User: The target is ClpS, the ATP-dependent Clp protease adaptor from Actinophytocola sp., possibly just one domain of it. The site spans helices, strands and adjoining loops.

Target sequence: MNTTWRVVILDDHVNSYAVVVYLLQTLCGMTLEHAVRFANDVHHRGSADVAVFPAQEEAERLVVAFQRRGLHATARRG

Starting nanobody: EVQLVESGGGLVQPGGSLRLSCAASDYLSNLLQVGWYRQAPGKGREFVAAISSAGITYYADSVKGRFTISRDNSKNTVYLQMNSLRAEDTAVYYCAANGLGLDLKIYWGQGTQVTVSS

How do they meet?

Model: All structures and binding outcomes here come from prediction, with nothing measured. Numbering is sequential along each chain, without an antibody scheme. The binder's CDR1 and CDR3 surround target Phe53, while its framework covers target Pro54, Ala55, Glu57 and Glu58. Binder Gln33 and Tyr37 both hydrogen-bond to that Glu58.

User: Binder Asn98, in CDR3, touches target Phe53 and hydrogen-bonds to the Val52 backbone. How does N98S affect the favourability of binding?

Model: Predicted favourability goes up greatly, making this the current lead. Ser98 keeps the Phe53 contact without the hydrogen bond at this step, and binder Leu100 reaches target Ala51. A smaller residue may let the loop settle better.

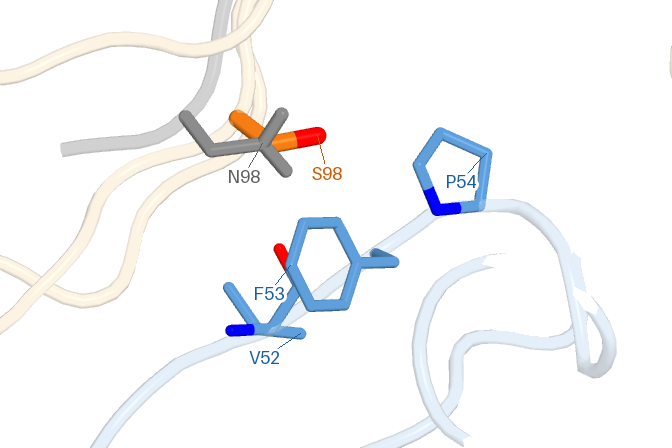
N98S beside target Val52, Phe53 and Pro54, with the old side chain gray, the new one orange and target residues blue. These views use one predicted model apiece and draw its polar contacts as dashes; the description keeps to bonds found in a majority of the models.

User: Binder Ser53, in CDR2, has no stable target contact. What is the expected effect of S53N?

Model: It is expected to diminish binding sharply, so the current lead stays. No reliable pose emerges, leaving no contacts to explain why.

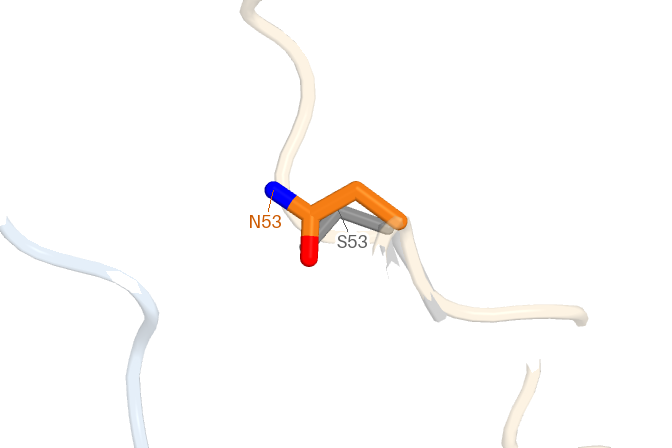
S53N, with the variant superimposed on the earlier design's pose.

User: Binder Tyr58 in CDR2 touches target Arg61. In CDR3, Leu104 covers target Asp49 to Ala51, and Ile106 covers target Thr4 and Val52 to Pro54. Estimate whether Y58R, L104A and I106S together improve, impair or maintain binding.

Model: They likely impair it and are dropped. Arg58 forms a salt bridge with target Glu58 but sits near the like-charged Arg61. Ala104 and Ser106 cover less surface, and binder Tyr37 loses its bond to Glu58. Repulsion or reduced packing could be responsible, but no edit is isolated.

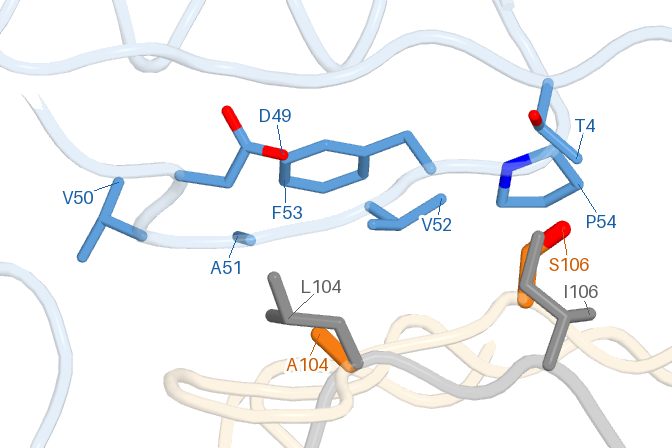
I106S and L104A with target Thr4 and Asp49 through Pro54.

User: In the binder's CDR2, Ser53 and Ala54 lack stable contacts, while Tyr58 rests against target Arg61. After S53N, A54V and Y58T, does the binder attach better?

Model: Yes, it is predicted to attach better, and all three join the current lead. Asn53 hydrogen-bonds to the target's Cys28 backbone, Val54 grazes target Thr26 to Gly29, and Thr58 still meets Arg61. Binder Leu32 also gains packing. S53N alone fares badly, so its effect apparently depends on the accompanying edits, and none can take sole credit.

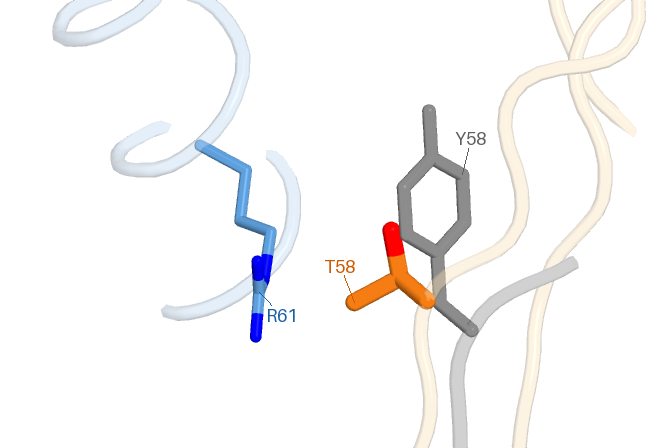
Y58T beside target Arg61.

User: Binder Gly99, in CDR3, makes no lasting contact. What does G99T do to the favourability of binding?

Model: It goes up in the prediction, and the current lead takes the edit. Thr99 has no lasting contact either, but binder Val54 now meets target Leu27, Thr58 meets target Glu57, and the Thr57 backbone hydrogen-bonds to target Arg61. Replacing flexible glycine may steady the loop and adjust how the whole binder sits.

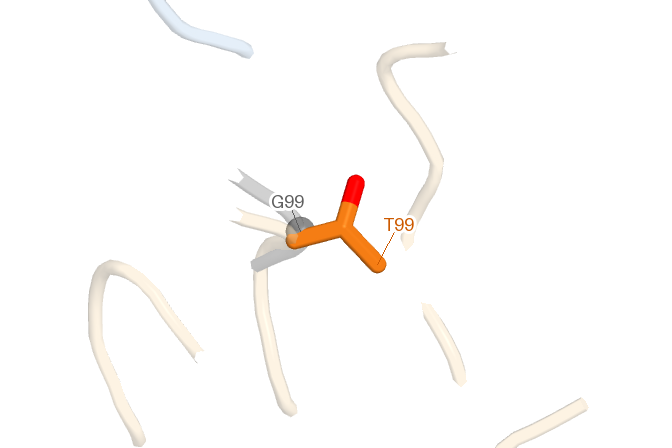
G99T, with no target residue near enough to draw.

User: Binder Ile56 touches target Arg61, the Thr57 backbone bonds to it, and Leu102 in CDR3 skims target His34 and Arg37. What should I expect from I56R, T57P and L102E?

Model: They are expected to diminish binding greatly and are not kept. There is no dependable pose to inspect. Arginine might repel Arg61, and proline might distort the CDR2 backbone, but both ideas are conjecture.

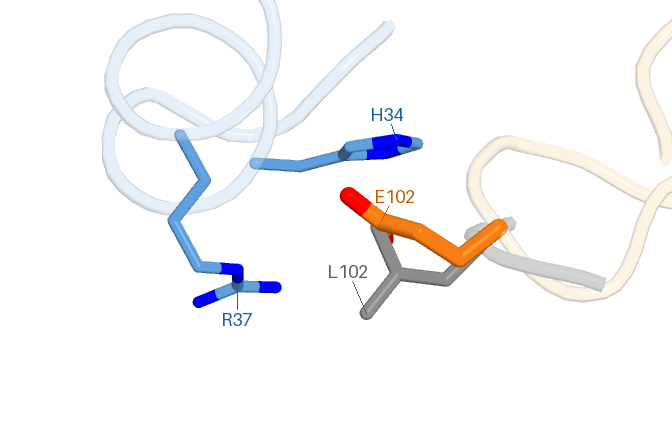
L102E superimposed on the earlier pose, with target His34 and Arg37.

User: Does L102H, replacing that same lightly touching leucine, improve, impair or maintain binding?

Model: It likely maintains it, and the current lead keeps leucine. His102 only brushes target Arg37, suggesting that neither side chain contributes much at this edge.

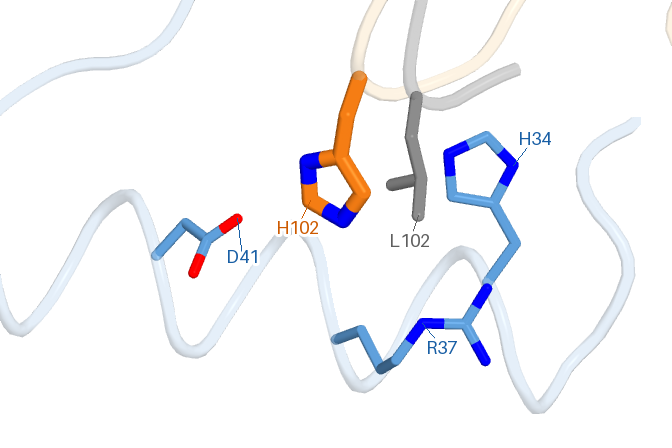
L102H near target His34, Arg37 and Asp41.

User: Binder Gln33, in CDR1, lies against target Phe53 and hydrogen-bonds to Glu58. Does the binder attach better after Q33Y?

Model: No, it is predicted to attach far less well, so glutamine stays. Tyr33 still touches Phe53, but the Glu58 bond disappears, and binder Leu32 loses its own Phe53 contact. The rigid ring probably cannot reproduce glutamine's polar fit.

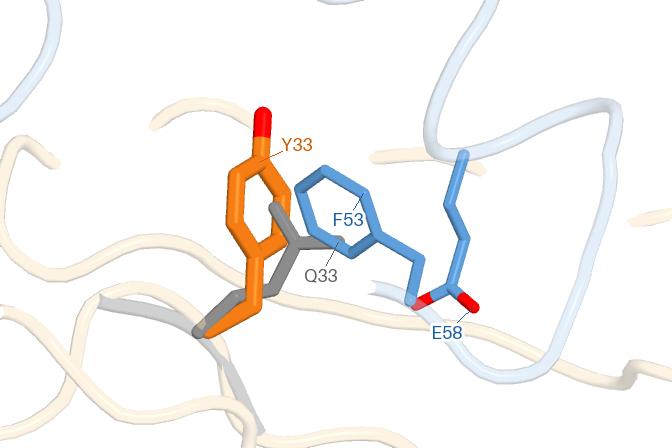
Q33Y with target Phe53 and Glu58.

User: Binder Ala50, in CDR2, sits against target Glu58. How does A50Q change the favourability of binding?

Model: Computed favourability goes down, and alanine remains. Gln50 hardly reaches Glu58, while binder Phe47 loses target Ala55. A longer side chain making less contact suggests that this spot has little room for it.

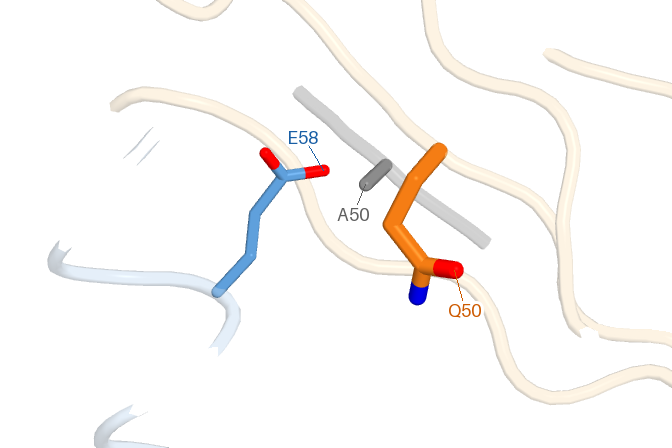
A50Q beside target Glu58.

User: Binder Ile106 contacts target Thr4, Val52, Phe53 and Pro54. What is the expected effect of I106V?

Model: It is expected to diminish binding and is set aside. Val106 retains Val52 to Pro54 but misses Thr4. Isoleucine's extra carbon seems to help fill this largely hydrophobic patch.

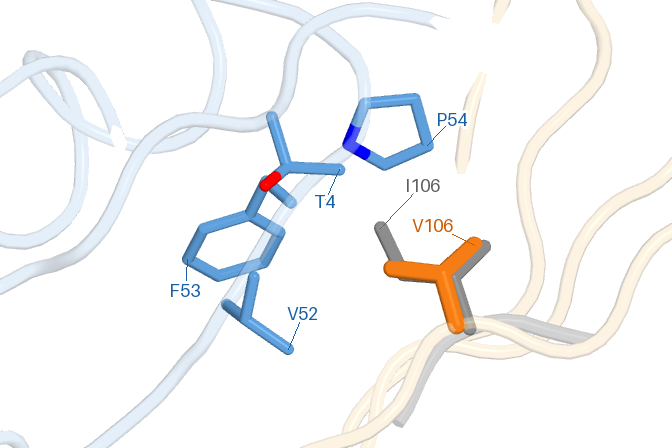
I106V with target Thr4, Val52, Phe53 and Pro54.

User: For the same isoleucine on that patch, what is your estimate for I106W?

Model: It likely impairs binding severely, so isoleucine stays. Trp106 adds a hydrogen bond to the target's Val52 backbone but also misses Thr4, and CDR2 loses contacts with target Leu27, Glu58 and Arg61. The bulky ring may shift the binder, so shape seems to matter beyond hydrophobicity.

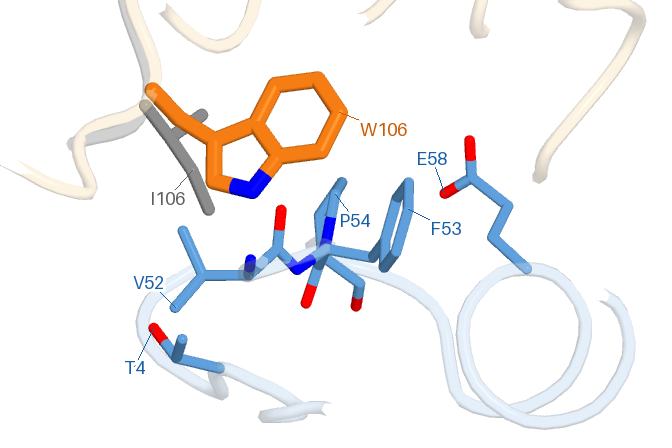
I106W among target Thr4, Val52, Phe53, Pro54 and Glu58.

User: Back to binder Gln33, the partner of target Phe53 and Glu58. Is attachment better after Q33R?

Model: No, modelled attachment is much weaker, and the current lead stands. Arg33 touches both residues and forms a salt bridge with Glu58, yet CDR2 again loses contacts with target Leu27, Glu58 and Arg61. Complementary charge apparently cannot compensate for fitting in a longer side chain.

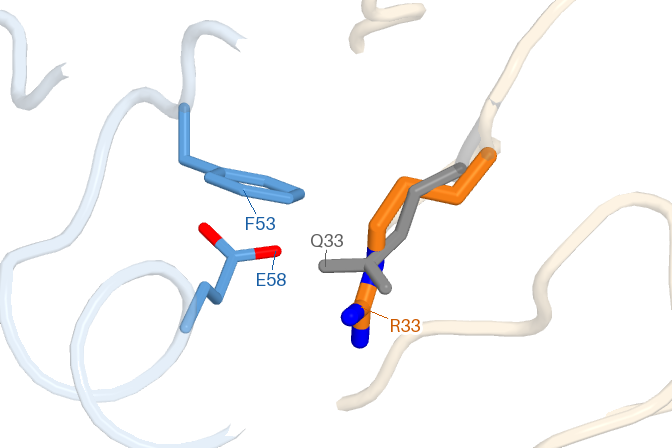
Q33R with target Phe53 and Glu58.

User: Binder Ala50 touches target Glu58, Thr58 touches target Glu57, and Gly101 in CDR3 grazes target His34. How do A50L, T58S and G101D affect favourability?

Model: It goes down steeply in the prediction, and none is kept. Leu50 meets target Glu58 and Arg61, while Ser58 just brushes Arg61. Asp101 hydrogen-bonds to target His34 and, backbone to backbone, to Val50, but approaches the target's negative Asp41. Binder Phe47 loses target Ala55 and Glu57. Crowding and repulsion are both plausible, though their effects cannot be separated.

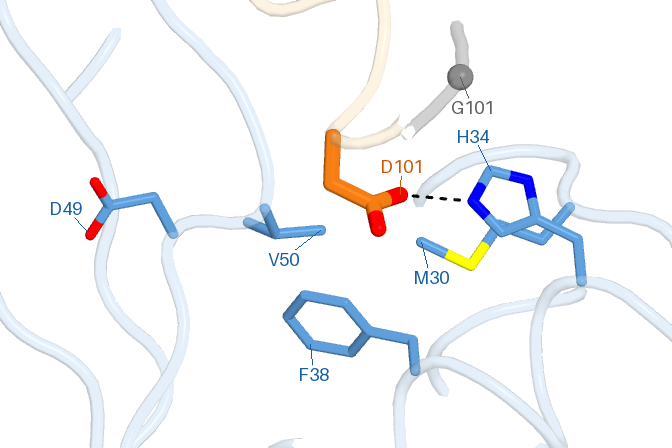
G101D with target Met30, His34, Phe38, Asp49 and Val50, the old binder superimposed on the new pose.

User: Binder Asn53 bonds to the target's Cys28 backbone, Leu100 in CDR3 lies on target Met30 and His34, and Ile106 fills the patch beside target Thr4. What effect is expected from N53V, L100N and I106R?

Model: They are expected to diminish binding, leaving the current lead unchanged. Val53 loses the hydrogen bond. Asn100 bonds to target Cys28 and His34, and Arg106 bonds to Thr4 but gives up target Val52. The new polar contacts may not repay the lost bond and hydrophobic packing.

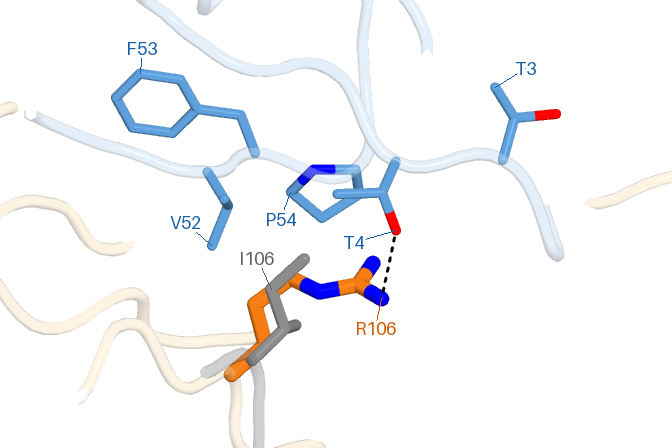
I106R with target Thr3, Thr4, Val52, Phe53 and Pro54.

User: Binder Thr58 rests on target Glu57. Would T58S alone improve, impair or maintain binding?

Model: It likely impairs it, so threonine remains. Ser58 leaves Glu57 and hydrogen-bonds to target Arg61, while binder Ala50 and Val54 lose their packing. Threonine's methyl group may help position CDR2.

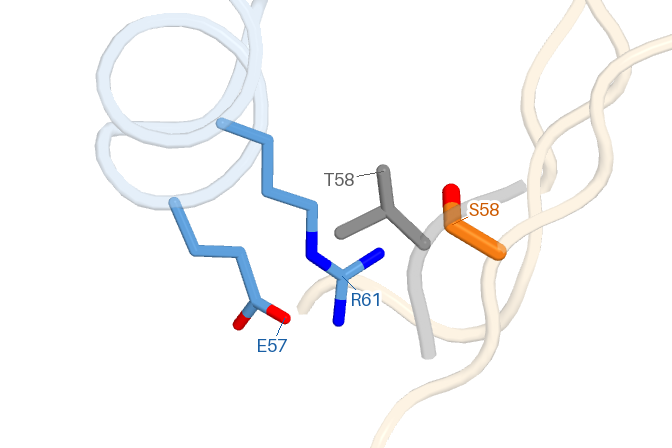
T58S with target Glu57 and Arg61.

User: Q33V replaces the binder glutamine that touches target Phe53 and bonds to Glu58. Does the binder attach better?

Model: No, it is predicted to attach less well, and the edit is dropped. Val33 keeps the Phe53 contact, but its side chain cannot hydrogen-bond. Taken with tyrosine and arginine, this suggests the position needs both glutamine's size and its polar tip.

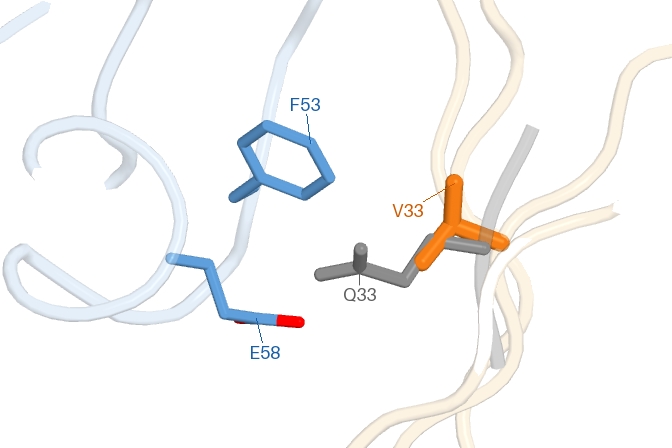
Q33V with target Phe53 and Glu58.

User: Which design is best overall?

Model: The current lead, carrying S53N, A54V, Y58T, N98S and G99T. It is predicted to bind far better than the start, with a confidently modelled interface.

Final sequence: EVQLVESGGGLVQPGGSLRLSCAASDYLSNLLQVGWYRQAPGKGREFVAAISNVGITTYADSVKGRFTISRDNSKNTVYLQMNSLRAEDTAVYYCAASTLGLDLKIYWGQGTQVTVSS

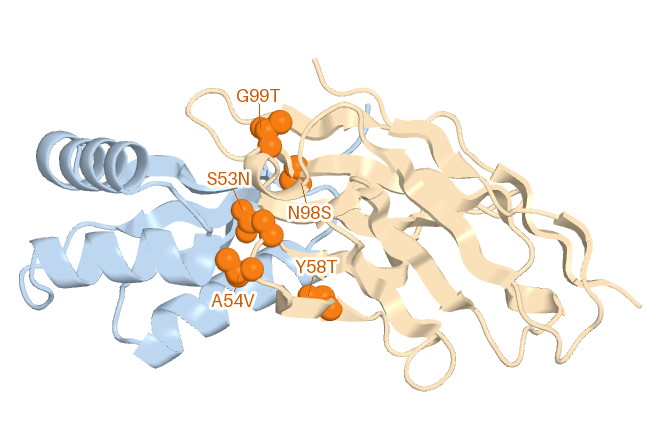
The final complex, with the target pale blue, the binder pale orange and the changed side chains as orange spheres.

User: What does this target want from a binder?

Model: The predictions favor close hydrophobic packing along target Ala51 to Pro54, supplied by binder Leu32, Leu104, Ile106 and Trp108. At target Glu58, they favor neutral hydrogen-bond donors, binder Gln33 and Tyr37, with Phe47 and a small Ala50 alongside.

In CDR3, they favor compact Ser98, which bonds to the target's Val52 backbone in the final model, threonine over glycine at 99, and Leu100 against target Met30 and His34. In CDR2, Asn53, Val54 and Thr58 are favored as a set, reaching target Cys28, Leu27 and Glu57 respectively, while Ile56 and Thr57 hold target Arg61.

They argue against replacing binder Gln33, enlarging Ala50, trimming Thr58 or resizing Ile106 and, less certainly, against placing like charges near target Arg61 or Asp41. An added hydrogen bond or salt bridge does not improve predicted binding here when it costs the surrounding fit.